# Single substitutions in a minibinder against a Halorubrum zinc finger protein

The target was the small CPxCG-related zinc finger protein from Halorubrum.

Target sequence: MTDEVPDTCARCGDTIPGRPSVFDLKPDYREYLEEERDLDWFPMGPVVVCCSDCSHRLDHLHEALSEHRAYGSDEQTEEIELMLFGELDDLDLDGVVDHGHFL

Starting binder sequence: SLVKKYELLVEVDGKTYKLTLEITDDNVIATPEDGTTVEAVKDGDTLTITIGKDNIVILRISDNGILYLADVYNKASDKPLPFRIWHRKLN

This is the structural model for those sequences.
Amino acid sequence: MTDEVPDTCARCGDTIPGRPSVFDLKPDYREYLEEERDLDWFPMGPVVVCCSDCSHRLDHLHEALSEHRAYGSDEQTEEIELMLFGELDDLDLDGVVDHGHFL
Amino acid sequence: SLVKKYELLVEVDGKTYKLTLEITDDNVIATPEDGTTVEAVKDGDTLTITIGKDNIVILRISDNGILYLADVYNKASDKPLPFRIWHRKLN
């Protein structure tokens, strides 16, 4: 069980200057990580600690996936799914913490 | 119906509480590890868990059946308290 916030970005590994940005792990993304990345205890309000550029990238992918699931073709949706879940596969899980650290 | 079981670990105000949740379509039972008073009520996809007198944890069940945290607060405090909550699946 990890109760410290790292000072590195979970996506790119760079040291985060100043305040970190976070990416909220929506239930679908949390479920994916729980099932695919073998964790014992998992935060109930999980966020990914990121630098600003990486959080914007993940937010953008989340928004694009949501739009394409609603209105896009199956092919477009699959492309975005591969990009976003590929990002989740590569996350440093030490950077997945409970949102309560930022309240 | 199937029973989904979780353990929760809740940290607030320098204290740590551990409890087991047993969740069905219609109900939830919360069992504390120690003598702490714990109550749980399920209303649709919303679970309201009271730990002790004043600590409120609100969980929801997503469309995919995933348990997630919707809100936390202490009803006796007029300031936010930092809650940290973890879970693990038991089945």

All structures were modelled, and every binding outcome is a prediction drawn from those models rather than a measurement.

## H87E

Grafting H87E onto the starting design greatly loosened its predicted grip on the target. Binder His87, on strand 8, had hydrogen-bonded to target Glu34 and the Phe42 backbone while resting against Phe42 and Met44. The glutamate variant had no reliable pose, possibly because Glu34 repelled the new negative charge. The starting design remained the current lead.

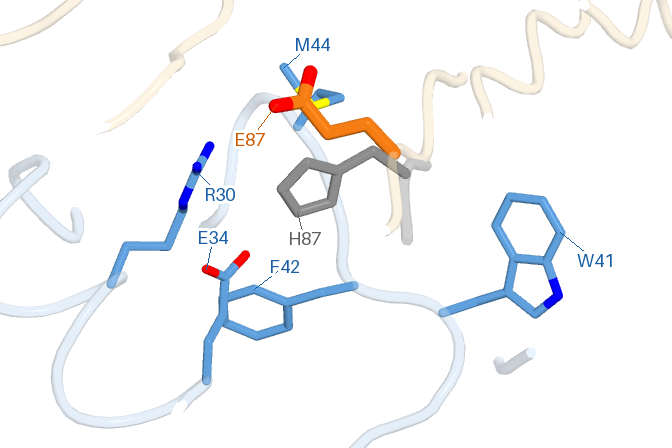
H87E overlaid on the earlier pose, with the old side chain gray, the new one orange, and target Arg30, Glu34, Trp41, Phe42 and Met44 blue. In every panel, a dashed line is a polar contact in that particular model; the discussion ignores those that don't recur across predictions.

## Y68R

Set against the current lead, the Y68R variant was inferior in predicted binding and was dropped. Binder Tyr68, on strand 7, had only grazed target Arg30 and Met44, yet arginine left the binder's placement uncertain. A positive charge beside Arg30 may have been unfavorable.

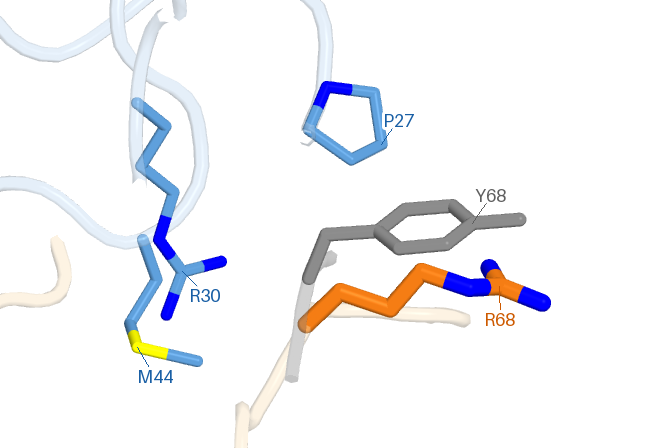
Y68R with target Pro27, Arg30 and Met44.

## L59V

The L59V variant's predicted binding roughly paralleled that of the current lead. On binder strand 6, valine packed against target Met44, which leucine had only brushed, but binder His87 lost its hydrogen bond to target Glu34. The gain and loss may have offset each other, and Leu59 was retained.

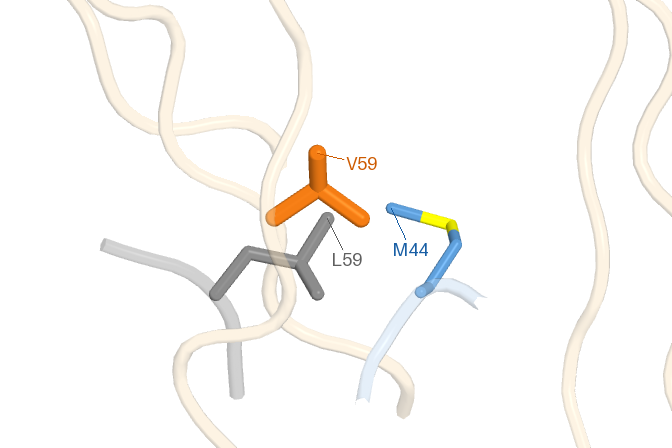
L59V beside target Met44.

## L8R

There was reason to expect that L8R made binding much weaker, and it was discarded. Binder Leu8, on strand 1, had made only glancing contact with target Trp41, too little to explain why the arginine variant could not be placed with confidence.

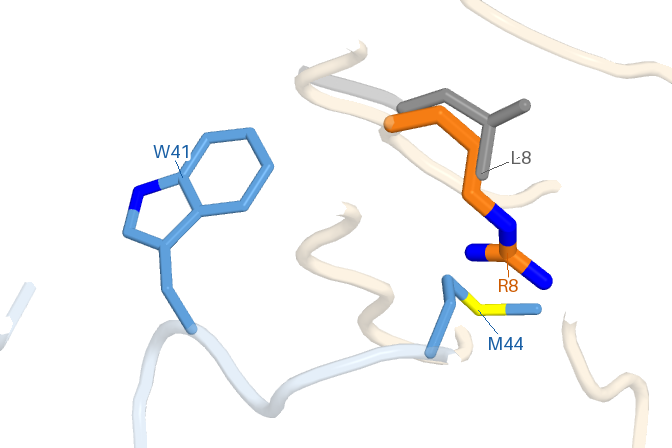
L8R overlaid on the earlier pose, near target Trp41 and Met44.

## P82I

Introducing P82I improved the binder's modelled grip, and this design became the current lead. Pro82, in a binder loop, had scarcely reached target Gly100, whereas isoleucine lay against both Gly100 and Leu103. Binder Tyr68 also gained packing and a hydrogen bond with target Glu31. The larger nonpolar side chain probably covered the target's C-terminal segment better.

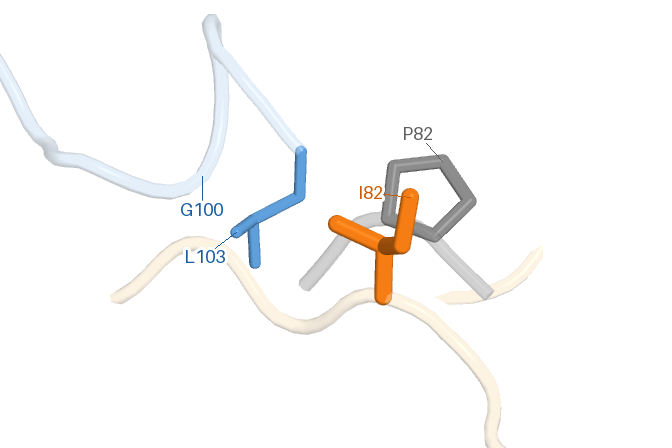
P82I with target Gly100 and Leu103.

## L67H

Compared with the current lead, the L67H variant was far inferior in computed binding and was rejected. Binder Leu67, on strand 7, had hydrogen-bonded through its backbone to target Arg30. Histidine offers the same backbone groups, so this contact alone did not explain the loss of a dependable pose.

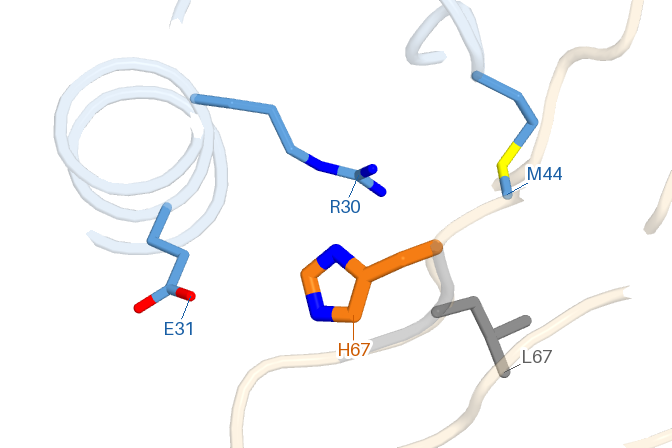
L67H overlaid on the earlier pose, near target Arg30, Glu31 and Met44.

## R88F

The R88F variant greatly underperformed the current lead in predicted binding and was set aside. Binder Arg88, on strand 8, had formed a salt bridge with target Asp40 and packed against Asp40 and Trp41. Phenylalanine cannot pair with a carboxylate in this way, which may be why no convincing complex emerged.

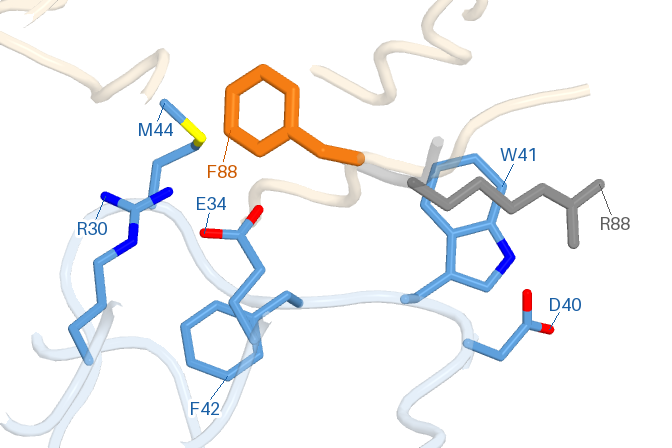
R88F overlaid on the earlier pose, among target residues including Asp40 and Trp41.

## L69K

L69K was expected to weaken binding and was not kept. Binder Leu69, on strand 7, had sat against target Met44, which lysine hardly touched. Binder Leu67 and Ala70 gained contact with Met44, but binder Lys18, Ile66 and Tyr68 lost their packing against target Trp41, Glu31 and Arg30, respectively. A charged side chain was probably a poor partner for the nonpolar methionine.

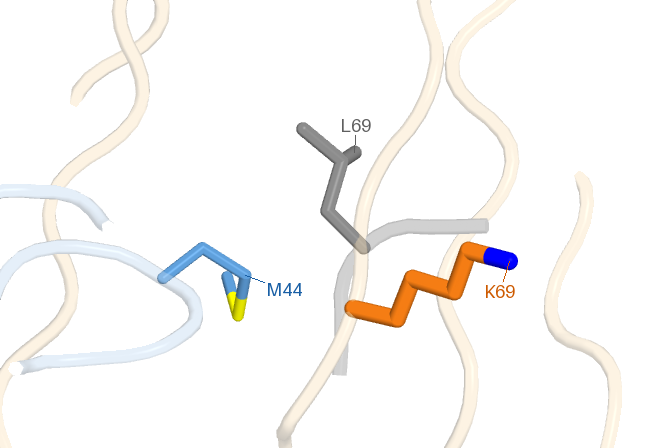
L69K beside target Met44, with the earlier binder overlaid on the new pose.

## I85F

Grafting I85F onto the current lead sharply loosened its predicted hold, so Ile85 stayed. This binder residue on strand 8 had both packed against target Met44 and shared a backbone hydrogen bond with it. Phenylalanine gave no reliable pose, suggesting that its ring was too bulky where the two backbones met.

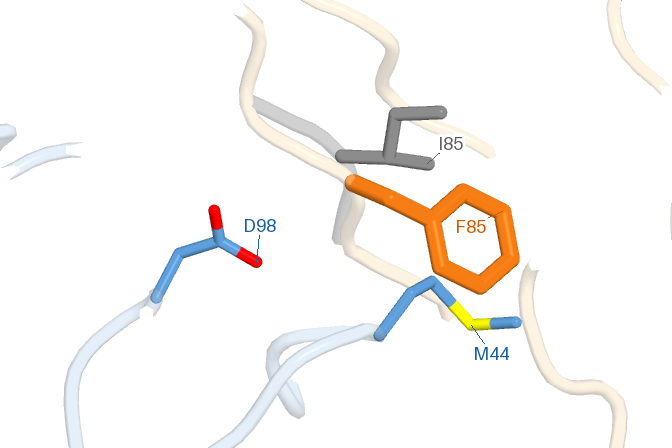
I85F overlaid on the earlier pose, near target Met44 and Asp98.

## R88N

Set against the current lead, R88N was far inferior in modelled binding and was dropped. The binder's position on the target became uncertain. Being short and neutral, asparagine presumably could replace neither the arginine's salt bridge to target Asp40 nor its packing against Trp41. Both replacements tried here had removed the positive charge.

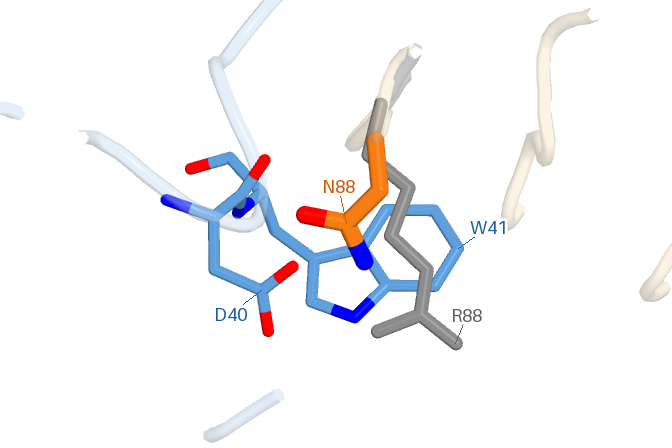
R88N overlaid on the earlier pose, near target Asp40 and Trp41.

## K89G

The K89G variant's predicted binding fell far short of the current lead's, and it was discarded. Binder Lys89 had no persistent target contact, so contacts did not account for the lack of a trustworthy pose. Glycine's flexibility may have destabilized strand 8 next to binder Arg88.

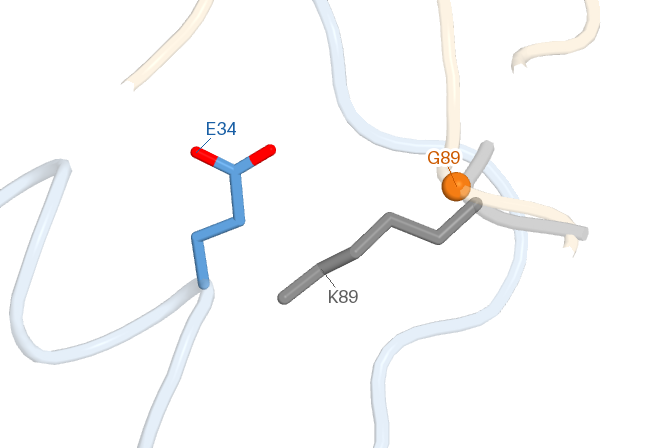
K89G overlaid on the earlier pose, near target Glu34.

## R84H

There was reason to expect that R84H made binding stronger, and it joined P82I in the current lead. Binder Arg84, on strand 8, had hydrogen-bonded to target His101 and the Asp3 backbone. Histidine bonded to target Asp98 instead and kept the packing against Asp98, Gly100 and His101, although binder Ile82 lost contact with target Leu103. The compact ring may have fitted this site better than the long, flexible arginine.

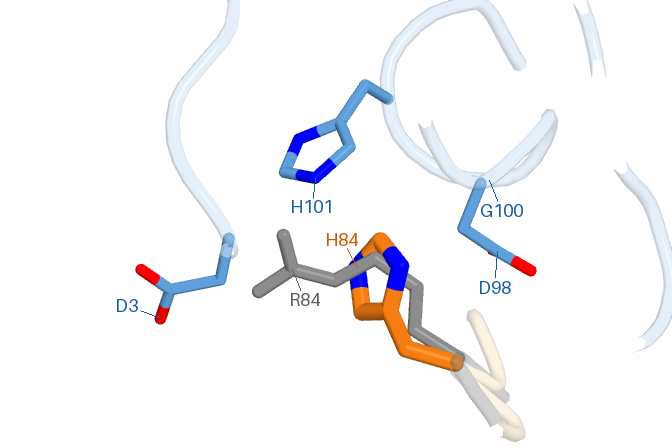
R84H with target Asp3, Asp98, Gly100 and His101.

## L67Q

Adding L67Q to the current lead greatly loosened its computed grip, and it was rejected. Binder Leu67 had still contributed only its backbone hydrogen bond to target Arg30, yet glutamine, like histidine, left no credible pose. Leucine's nonpolar side chain may have helped hold strand 7 in position.

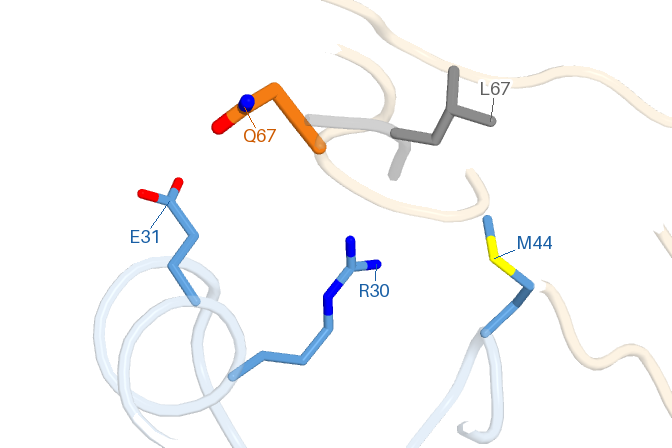
L67Q overlaid on the earlier pose, near target Arg30, Glu31 and Met44.

## L67K

Compared with the current lead, L67K was far inferior in predicted binding, so Leu67 again stayed. The variant could not be placed reliably. Repulsion from target Arg30 was conceivable, but neutral glutamine had also fared poorly, making loss of the leucine the likelier common cause.

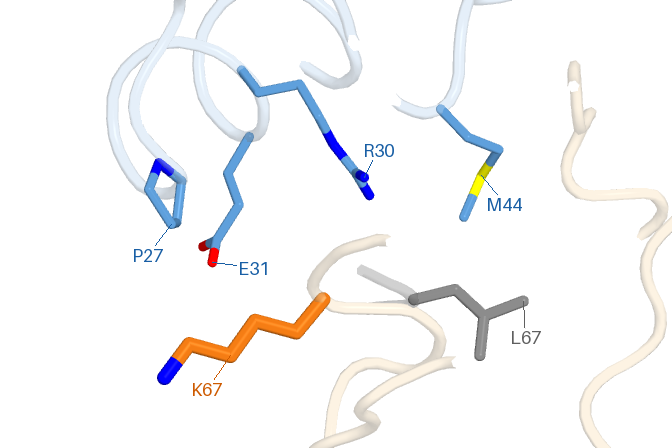
L67K overlaid on the earlier pose, near target Pro27, Arg30, Glu31 and Met44.

## W86Y

The W86Y variant outperformed the current lead in predicted binding and replaced it. Binder Trp86, on strand 8, had contacted target Met1, Asp3, Trp41, Phe42 and Pro43. Tyrosine kept the packing from Trp41 through Pro43 and exchanged Met1 and Asp3 for target Asp98. A smaller aromatic ring with a hydroxyl may have better suited this partly nonpolar, partly acidic surface.

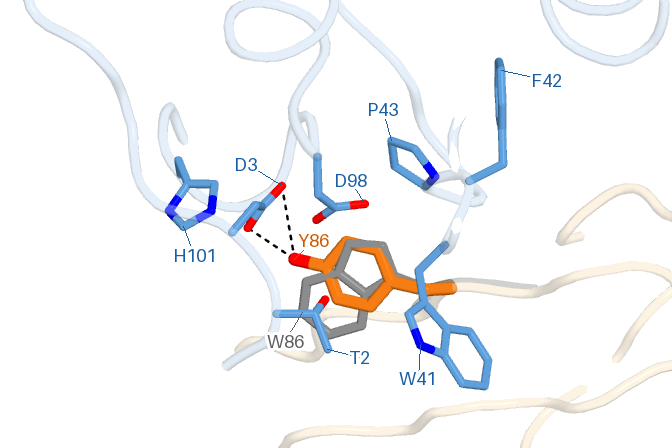
W86Y with target Thr2, Asp3, Trp41, Phe42, Pro43, Asp98 and His101.

## I85V

I85V was expected to strengthen binding and was carried forward. Valine preserved the backbone hydrogen bond and packing with target Met44, while binder Glu11 and Leu59 gained contact with target Thr2 and Met44, respectively. Taken with I85F, this suggested that less bulk here let the binder settle closer.

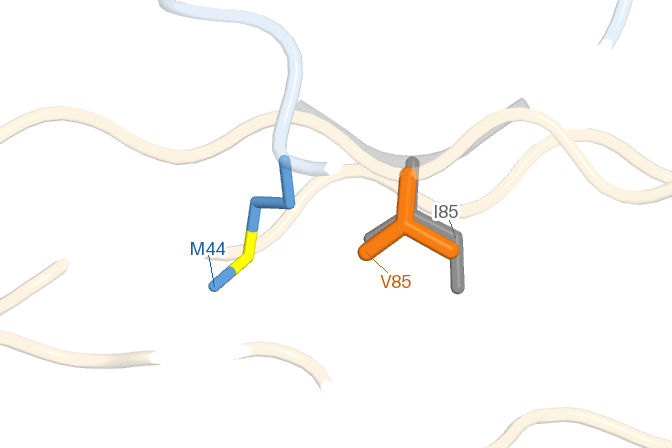
I85V beside target Met44.

## E7D

Grafting E7D onto the current lead severely loosened its predicted grip, and it was dropped. Binder Glu7, on strand 1, had rested against target Trp41, whereas the aspartate variant had no dependable pose. Since the charge was unchanged, the shorter reach was a plausible cause.

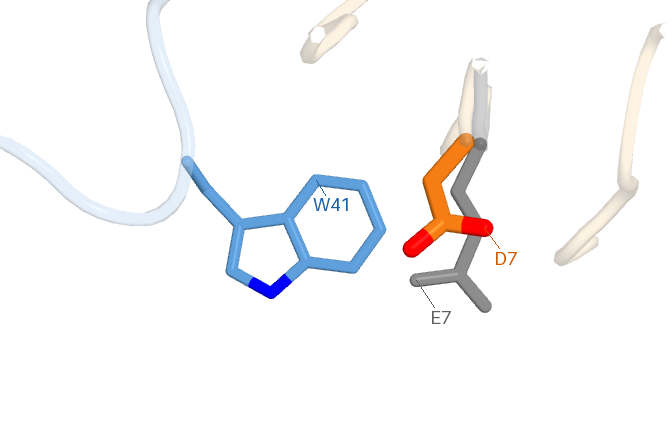
E7D overlaid on the earlier pose, near target Trp41.

## E11R

Set against the current lead, E11R was far inferior in computed binding and was not kept. Binder Glu11, on strand 1, had packed against target Thr2, and arginine left the complex poorly defined. Charge reversal or added length may have mattered, but that contact did not explain so large a decline.

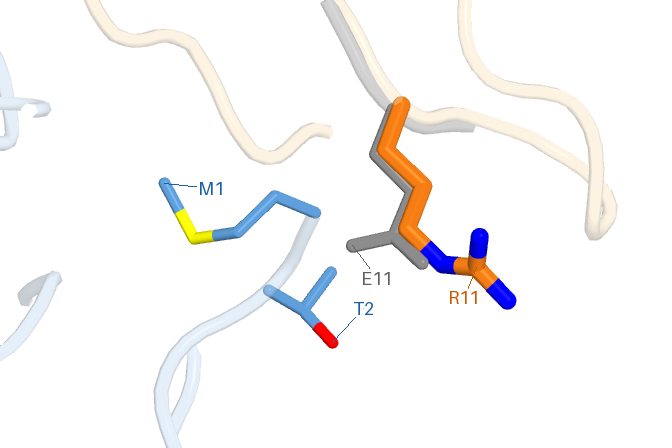
E11R overlaid on the earlier pose, near target Met1 and Thr2.

## P82I, R84H, I85V and W86Y together

The best design carried these substitutions and was predicted to bind far better than the starting design.

Final binder sequence: SLVKKYELLVEVDGKTYKLTLEITDDNVIATPEDGTTVEAVKDGDTLTITIGKDNIVILRISDNGILYLADVYNKASDKPLIFHVYHRKLN

In its confidently modelled interface, binder Tyr86 also reached target Met1, Thr2 and Asp3, hydrogen-bonding to both the side chain and backbone of Asp3. Binder His87 bonded to target Arg30 as well as Glu34.

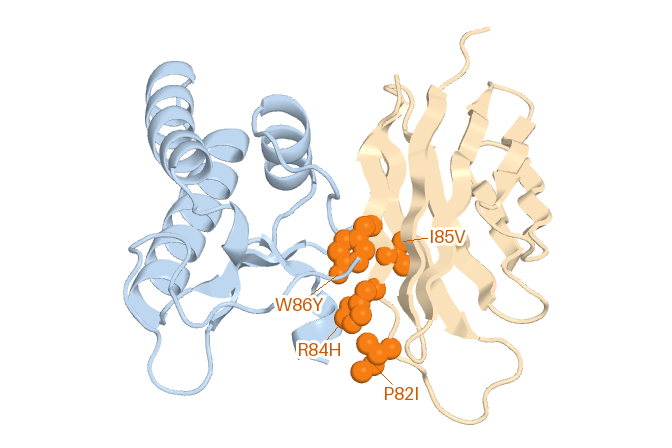
The final complex, with the target pale blue, the binder pale orange and the substituted side chains as orange spheres.

## What the predictions favored

The predictions favored a binder whose strand 8 paired with the backbone of target Phe42 and Met44. Along it, the preferred binder residues were a compact hydrogen-bonding histidine at 84 for target Asp98, a small branched valine at 85 for Met44, a tyrosine at 86 for the Trp41–Pro43 segment and nearby aspartates, a histidine at 87 for Glu34, and a positive arginine at 88 for Asp40. Around this strand, they favored nonpolar binder Ile82 and Leu69 against target Gly100 and Met44, respectively, and binder Tyr68 beside target Arg30 and Glu31.

The models disfavored an acid at binder position 87, a bulky ring at 85, loss of the charge at 88, and positive residues at 8, 11, 68 or 69. They also argued against shortening binder Glu7, making Leu67 polar or placing glycine at 89, so a residue with little direct target contact was not necessarily free to change.